# Reshaping a minibinder against a bacterial MPN domain

The binder covers a largely helical surface on its target, a bacterial MPN domain-containing protein. Isoleucines, a phenylalanine and other nonpolar residues lie there alongside charged arginine, lysine and glutamate side chains. Nothing here is measured in a laboratory: the structures and all effects on binding are computed predictions.

Target sequence: MTVRENMKESLKNSKDVNTIMREIYNQVSEQDRSKEHFWILELNTKNQINYIELVSLGSLNTSPVHPREVFKIAIMKDTASIIACHNHPSGDTHPSVDDITITKRLQEAGKIIGINLIDHLIIADGKYYSLMENGLINN

Starting binder, 93 residues: QYVLEPFADLARRRGRRGEHPRFELPADFLDAVRAAADDDDDDPDLPTVIRAPDGYKLVLFPDDDPDEFFLVVSPPGDDNPIDYAAEVRLRPQ

Co-folded model of the target and the binder:
């Protein structure tokens, strides 16, 4: 099943997000698999994924994610809500301080403009961590 | 006096194609923008919210250029759909 076919389904939980994003990450070139990818999933009002955008490639320290760019894209795409996702090449899914900081920034900016951050997933080989499931995002 | 001049439209929900909204800026607009930029406890990536005299909400996201912003405009009220969004430049008139 293609990523496009999976995007037609309404998301029910963080496992649905992980399934889709793992498939996308598996298609990343071998050269880039050692880098952090930061994606924004852009949802409609039915919680279906309309678009998945790669907004940063490299670590958050070297290629920071800026809320203005995230929400610029979301507004251009007529997005109702967003989900963030990034990978940890190390295999450890625990959020870093930088991961928590960008999550809070996206959440605060989203509340101001009315395009909420639903969740932030950290994916690694064989596992994922949902900030929403672990109480770090309250909607 | 200053104006916000759009230079790249990103979204328009209302109004005619090709028309750029013009806003009366509040008298304290520059002070509010400068205060938000210099705030010790603010996140530099968080937007500044400014209420225009007609009640419109202007949400300004900063850019690396201090005179450029990503602007999001919403009508008066609490459940505000976005009417307009653009990259804008602050210019003296």
């Amino acid at each position: 099943m293609t990523v496009r076919e999976n995007m037609k389904e309404s998301l029910k939980n963080s496992k649905d997000v992980n399934t889709i994003m793992r498939e996308i990450y598996n298609q990343v070139s071998e050269q880039d698999r050692s880098k952090e990818h930061f994606w924004i999933l852009e949802l409609n009002t039915k919680n279906q994924i309309n678009y998945i955008e790669l907004v940063s490639l490299g670590s958050l320290n070297t290629s920071p994610v800026h809320p203005r760019e995230v929400f610029k894209i979301a507004i251009m795409k007529d997005t109702a809500s967003i989900i963030a996702c990034h990978n940890h090449p190390s295999g450890d899914t625990h959020p870093s301080v930088d991961d928590i900081t960008i999550t809070k920034r996206l959440q605060e900016a989203g509340k101001i403009i009315g395009i909420n951050l639903i969740d932030h997933l950290i994916i690694a080989d064989g596992k994922y961590y949902s900030l929403m499931e672990n109480g770090l995002i309250n909607n | 006096q200053y104006v916000l001049e759009p230079f790249a439209d990103l979204a328009r929900r209302r109004g005619r194609r090709g028309e750029h909204p013009r806003f009366e800026l509040p008298a304290d607009f520059l002070d509010a923008v400068r205060a938000a930029a210099d705030d010790d406890d603010d996140d530099p990536d968080l937007p500044t919210v400014i209420r225009a005299p007609d009640g419109y909400k202007l949400v300004l996201f900063p850019d690396d250029d201090p005179d450029e912003f990503f602007l999001v405009v919403s009508p008066p009220g609490d459940d505000n759909p976005i009417d307009y969004a653009a990259e804008v430049r602050l210019r003296p008139q």

At the start, binder strand residues Val59, Phe61, Phe70 and Val72 together cover target Phe71, Ile75, Ile112 and Ile113. The binder's acidic residues form salt bridges: Asp43 and Asp45 with target Arg105, Asp63 and Asp64 with target Arg68, and Glu87 with target Lys72.

Every replacement is in the binder. Each candidate is built from and compared with the reference, meaning the best design so far.

## The edge near target Ile75 and Met76

What happens with histidine in place of Arg13 and tyrosine in place of Pro62?

Result: The pair is predicted to be damaging, and the starting design remains the reference. Loop residue Arg13 has no lasting target contact, while strand residue Pro62 only grazes target Arg68. The candidate cannot be placed reliably on the target, and such sparse contacts do not explain why.

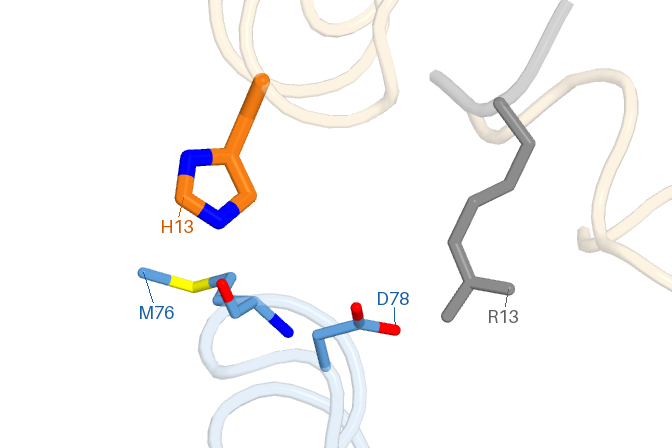
Histidine in place of Arg13, laid onto the earlier pose near target Met76 and Asp78, with the old side chain gray, the new one orange and target residues blue. Only one of the repeated predictions is pictured each time, with dashes for its possible hydrogen bonds; the text follows the consensus of the predictions, so the two can differ.

How does the binder fare with histidine in place of Ala85?

Result: This is predicted to be severely damaging and is dropped. From its strand, Ala85 just brushes target Ile75, and with histidine no dependable binding arrangement emerges. A larger, more polar ring may fit poorly beside that nonpolar residue.

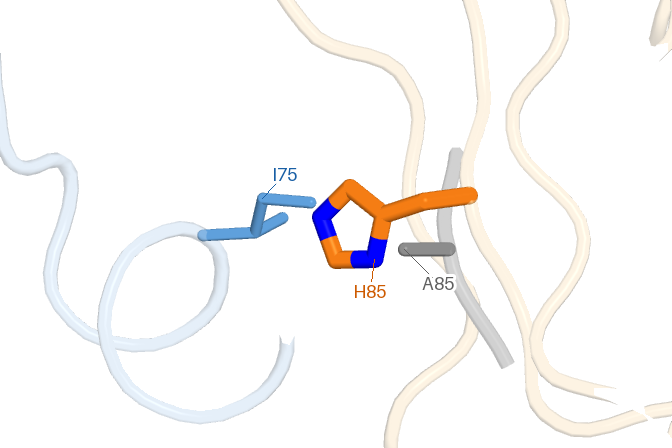
Histidine in place of Ala85, beside target Ile75.

## Around the target's arginines

What does phenylalanine in place of Asp45 do?

Result: It is predicted to be advantageous, and this candidate becomes the reference. The loop aspartate lies against target Pro67 and forms a salt bridge with Arg105. Phenylalanine gives up the bridge but rests on target His66, Pro67 and Arg105. Its broad ring probably covers this patch well enough to outweigh the lost charge pair, especially as binder Asp43 still pairs with the arginine.

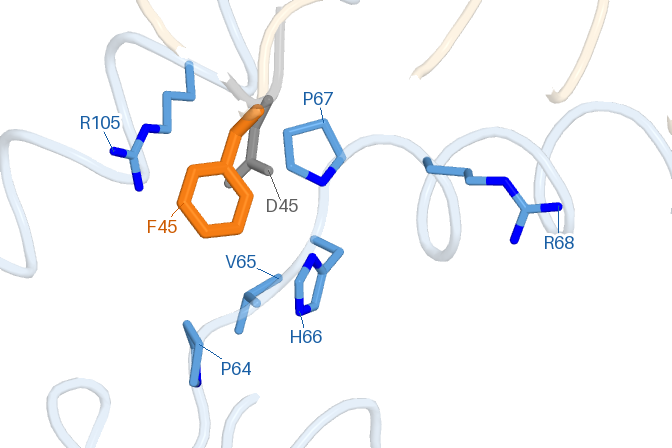
Phenylalanine in place of Asp45, with target residues including His66, Pro67 and Arg105.

What follows from tryptophan in place of Asp43 and histidine in place of Leu46?

Result: Together they are predicted to be highly damaging, so neither is kept. In the reference loop, Asp43 forms a salt bridge with target Arg105, and Leu46 lies along target Arg105 and Glu108. Trp43 scarcely reaches that arginine, His46 scarcely reaches the glutamate, and the binder shifts. Losing both charge pairing and packing is a plausible cause, though the two effects cannot be separated.

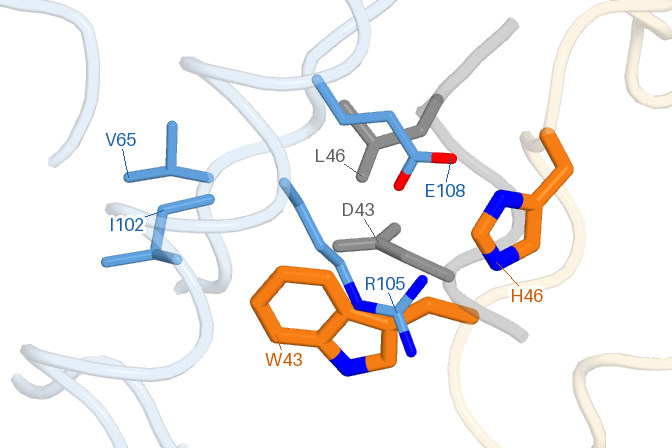
Tryptophan in place of Asp43 and histidine in place of Leu46 near target Arg105 and Glu108, with the old binder laid onto the new pose.

Does tyrosine in place of Phe69 make a difference?

Result: It is predicted to be tolerated, with no real change, and the reference stands. Either ring at this strand position only skims target Arg68, so the added hydroxyl seems to have little to engage.

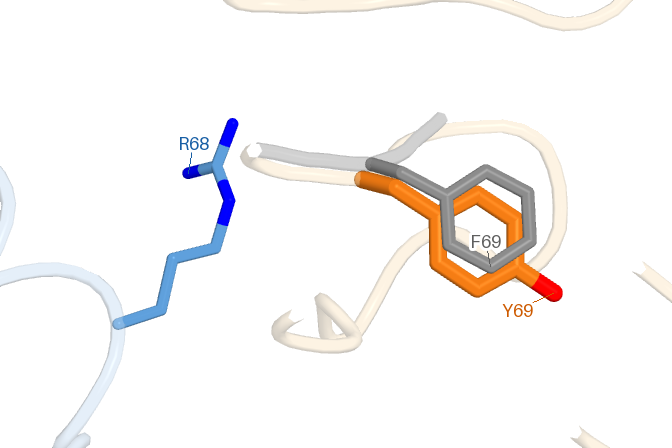
Tyrosine in place of Phe69, near target Arg68.

What about asparagine in place of Leu46 with proline in place of Ala85?

Result: The combination is predicted to be severely damaging and is set aside. The reference has Leu46 against target Arg105 and Glu108, and Ala85 just reaching target Ile75, but the candidate has no trustworthy placement. Asparagine offers less nonpolar surface, while proline removes a backbone hydrogen-bond donor and can distort a strand. Either could be responsible.

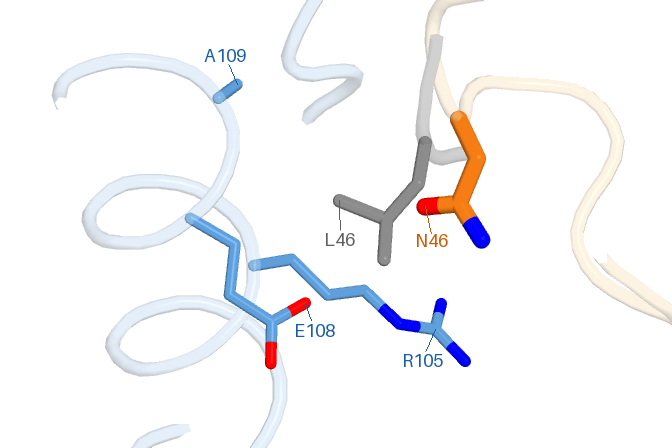
Asparagine in place of Leu46, with target Arg105, Glu108 and Ala109.

How do glutamate in place of Asp41 and tyrosine in place of Phe45 compare with the reference?

Result: They are predicted to be tolerated, about level with it, and are not carried forward. Loop residue Asp41 sits near the like charge of target Glu108, whereas Glu41 has no persistent contact. Tyr45 retains target His66, Pro67 and Arg105 and adds Pro64, which suggests that either aromatic ring suits this patch.

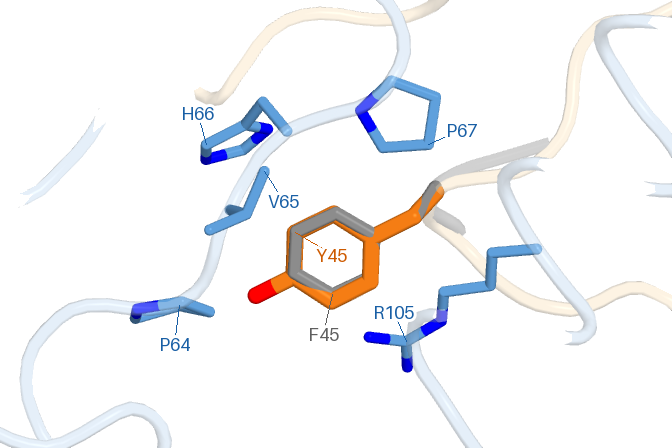
Tyrosine in place of Phe45, with target Pro64, Val65, His66, Pro67 and Arg105.

What is the effect of valine in place of Phe61 and leucine in place of Asp63?

Result: The effect is predicted to be strongly damaging, and the reference is unchanged. Phe61 reaches from its strand to target Pro67, Arg68, Phe71, Ala109 and Ile113. Loop residue Asp63 forms a salt bridge with target Arg68, although it also lies near the target's acidic Glu69. The candidate's position is left uncertain, perhaps because valine cannot fill the ring's space, leucine cannot pair with the charge, or both.

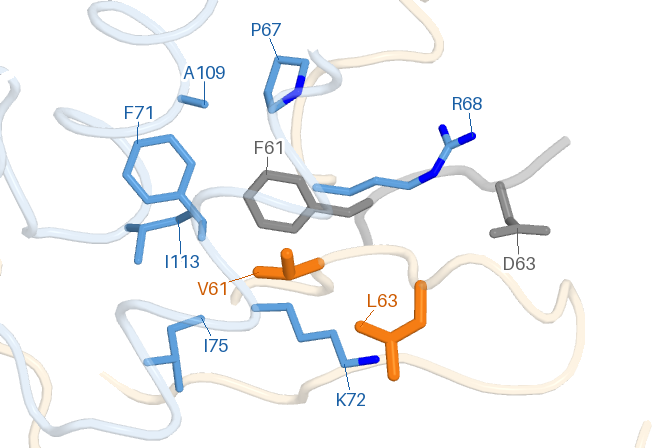
Valine in place of Phe61 and leucine in place of Asp63, with target residues including Pro67, Arg68, Phe71 and Ile113.

## The rim of the interface and beyond

What comes of histidine in place of Glu19 and aspartate in place of Pro62?

Result: This pair is predicted to be tolerated, with no net gain, and is not adopted. Loop residue Glu19 brushes target Met76, while His19 has no regular partner. Asp62 makes a backbone hydrogen bond to target Arg68, which proline only grazes. Elsewhere, binder Pro47 gains target Ile112, binder Leu10 gains target Lys72 and Met76, and binder His20 leaves target Lys72, Ile75 and Met76. These changes may offset one another.

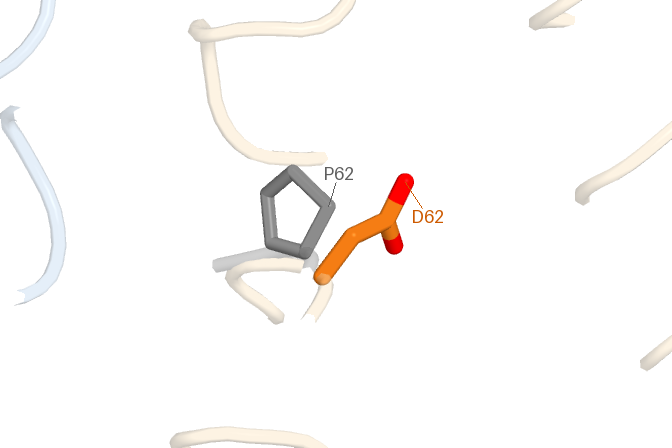
Aspartate in place of Pro62, with no target residue close enough to draw.

How does phenylalanine in place of Gly18 turn out?

Result: The replacement is predicted to be tolerated but neutral, so glycine stays. In its loop, Gly18 lightly touches target Met76, and the ring finds no stable contact. Binder Leu10 again takes over from His20 at target Lys72 and Met76. Extra nonpolar bulk apparently offers little without a surface to rest on.

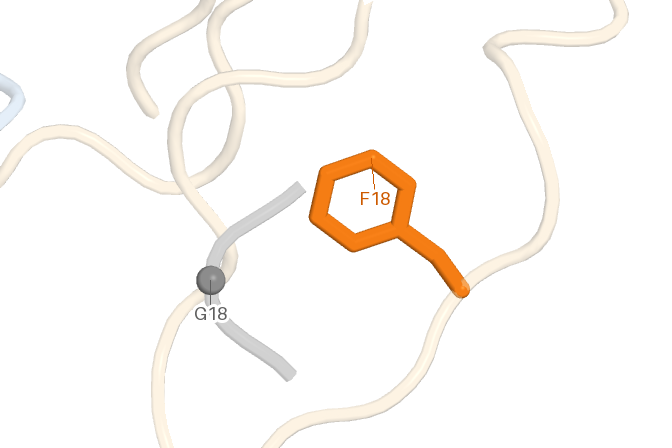
Phenylalanine in place of Gly18, with the old binder laid onto the new pose and no target residue near enough to show.

Does alanine in place of Arg34 matter?

Result: It is predicted to be tolerated, leaving things much as they are, and the reference holds. Neither side chain at this helix position stays in contact with the target. The exchange of binder His20 for Leu10 recurs, and binder Pro62 gains a backbone hydrogen bond to target Arg68. Since unrelated replacements produce the same exchange, it may reflect two similarly favorable arrangements of the rim.

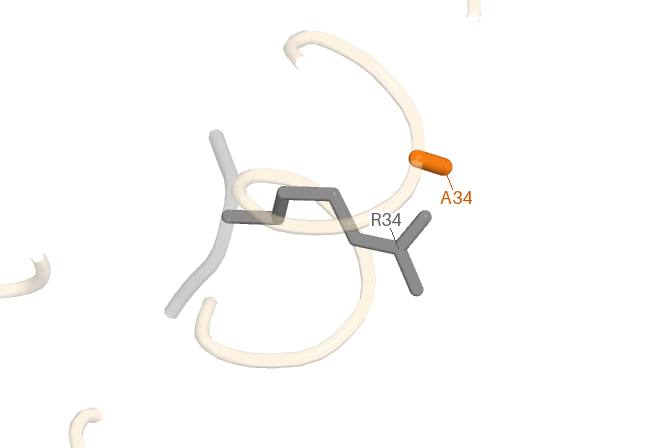
Alanine in place of Arg34, with the old binder laid onto the new pose and no target residue within drawing range.

## The binder's sheet and neighboring loops

What happens with histidine in place of Phe70 and glutamine in place of Ile82?

Result: These replacements are predicted to be very damaging and are discarded. Strand residue Phe70 lies against target Arg68, Lys72 and Ile75, and loop residue Ile82 also covers that isoleucine. No convincing bound arrangement is found for the candidate. Two more polar side chains probably make a poor cover for target Ile75.

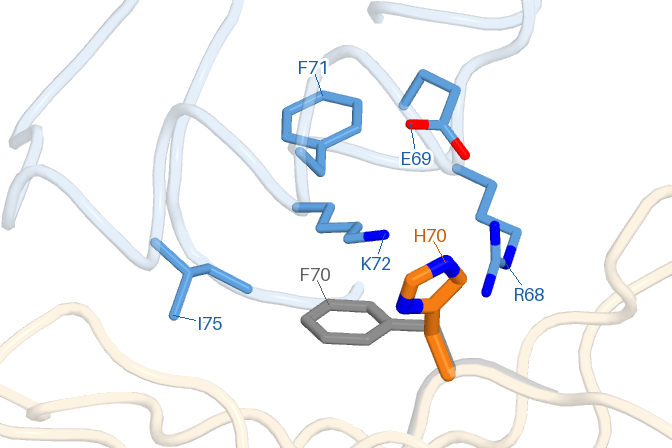
Histidine in place of Phe70, laid onto the earlier pose near target Arg68, Phe71, Lys72 and Ile75.

What happens with leucine in place of Phe70 and histidine in place of Ser74?

Result: This pairing is predicted to be advantageous, and both replacements enter the reference. Leu70 keeps target Arg68 and Lys72 but releases Ile75. On the same strand, Ser74 has no lasting contact, whereas His74 rests on target Ile113 and hydrogen-bonds to its backbone. Binder Ala85 now meets target Ile75 and binder Leu10 meets target Met76, while binder His20 loses its contacts. The histidine's added reach is a plausible source of the gain, but neither replacement is tested alone.

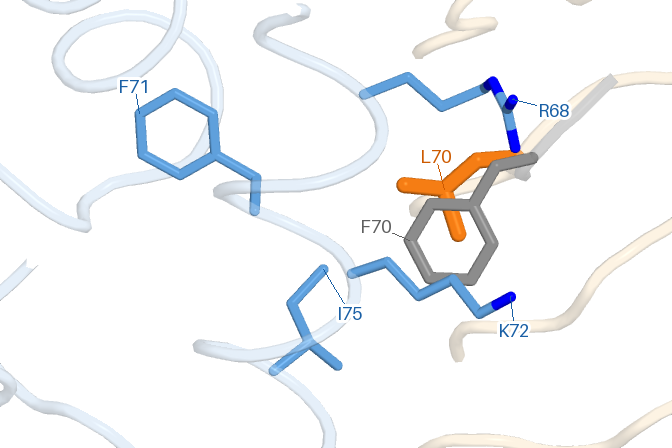
Leucine in place of Phe70, with target Arg68, Phe71, Lys72 and Ile75.

How does the binder respond to tryptophan in place of Leu46 and leucine in place of His74?

Result: The change is predicted to be damaging and is not retained. Trp46 keeps the leucine's contact with target Glu108 but loses Arg105. Leu74 still touches target Ile113, though its side chain cannot form the hydrogen bond. Binder Lys57 also loses its bond to the backbone of target Ile112, and binder Phe61 leaves target Pro67. Lost backbone bonds and poorer packing may both contribute.

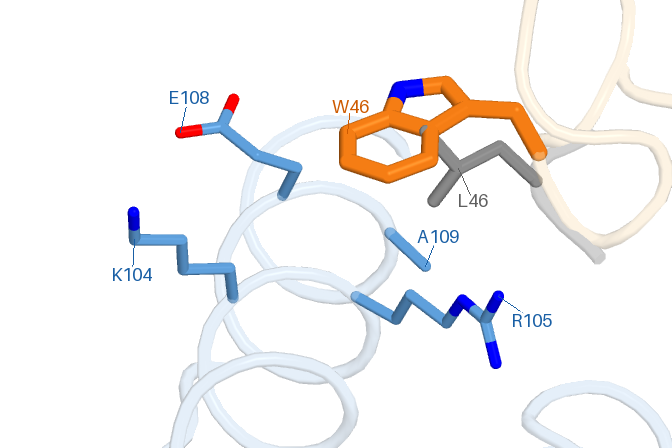
Tryptophan in place of Leu46, with target Lys104, Arg105, Glu108 and Ala109.

What does leucine in place of both Phe45 and Phe61 do?

Result: It is predicted to be tolerated, with little overall difference, and the reference keeps both rings. Leu45 holds target Arg105 but loses His66 and Pro67. Leu61 holds target Arg68, Phe71 and Ile113 but loses Pro67 and Ala109, and binder Val59 leaves target Ile113. In possible compensation, binder Glu68 forms a salt bridge with target Arg68, and binder Leu70 reaches target Phe71. Aromatic rings therefore seem dispensable at these two positions.

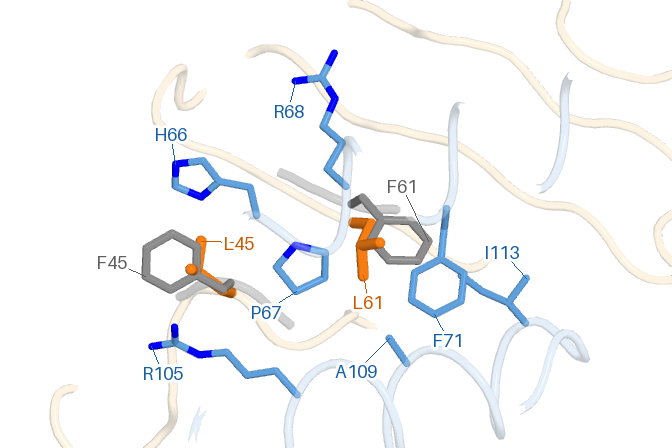
Leucine in place of Phe45 and Phe61, with target residues including Pro67, Phe71, Arg105 and Ile113.

What about tryptophan in place of both Asp63 and Glu87?

Result: The double replacement is predicted to be severely damaging, so both acids stay. Asp63 in its loop and Glu87 on its strand form salt bridges with target Arg68 and Lys72, respectively. In the candidate, Trp63 leans on target Lys72 and Trp87 hardly reaches target Met76. The binder shifts, and its Asp43 and Leu46 no longer pack against target Arg105. The charge pairs may help hold the binder in register, or the rings may simply be too bulky.

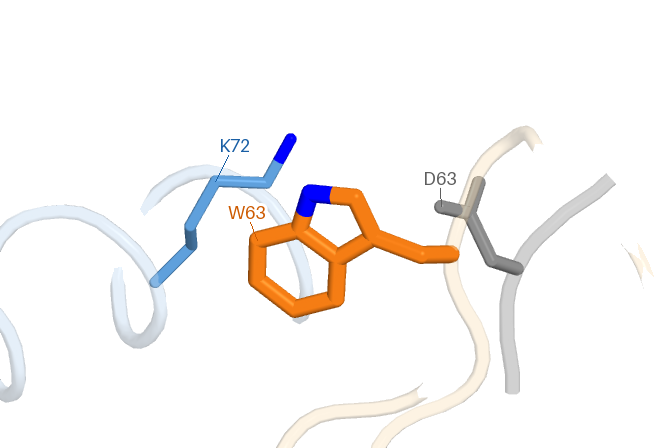
Tryptophan in place of Asp63 near target Lys72, with the old binder laid onto the new pose.

What follows from arginine in place of Tyr56 and glutamate in place of Asp83?

Result: Together they are predicted to be advantageous, and the candidate becomes the reference. Neither strand position has a consistent target contact before or after, so the contacts do not explain the gain.

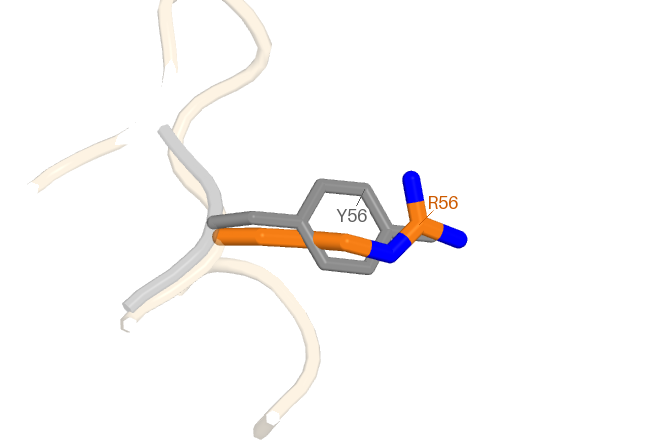
Arginine in place of Tyr56, with no target residue close enough to draw.

## The whole interface

The best design carries Phe45, Arg56, Leu70, His74 and Glu83. It is predicted to be far better than the starting binder, and its interface is modelled with confidence.

Final sequence: QYVLEPFADLARRRGRRGEHPRFELPADFLDAVRAAADDDDDDPFLPTVIRAPDGRKLVLFPDDDPDEFLLVVHPPGDDNPIEYAAEVRLRPQ

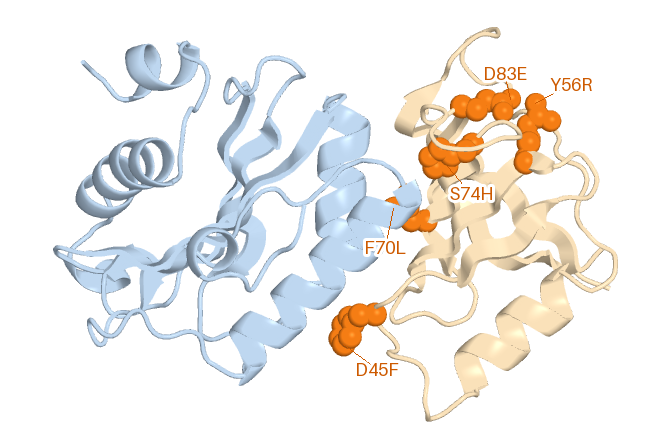
The final complex, with the target pale blue, the binder pale orange and side chains that differ from the start as orange spheres.

The predictions favor a nonpolar binder face, built from Val59, Phe61, Val72, Ile82 and a small Ala85, over target Phe71, Ile75, Ile112 and Ile113. At binder position 45 they prefer phenylalanine to aspartate. Tyrosine there, or leucine at both 45 and 61, is tolerated in the combinations tried. They also favor binder Leu70 together with His74, which reaches target Ile113, and Arg56 together with Glu83, for reasons that remain unclear.

Around that face, the favored designs keep acidic binder residues at 43, 63 and 87, opposite target Arg105, Arg68 and Lys72, and keep binder Leu46 against target Arg105 and Glu108.

The clearest single replacement to avoid is histidine at binder position 85. The other warnings come from pairs: the predictions disfavor polar residues at both 70 and 82, valine at 61 with leucine at 63, tryptophans at 63 and 87, histidine at 13 with tyrosine at 62, and every tested combination that replaces Leu46.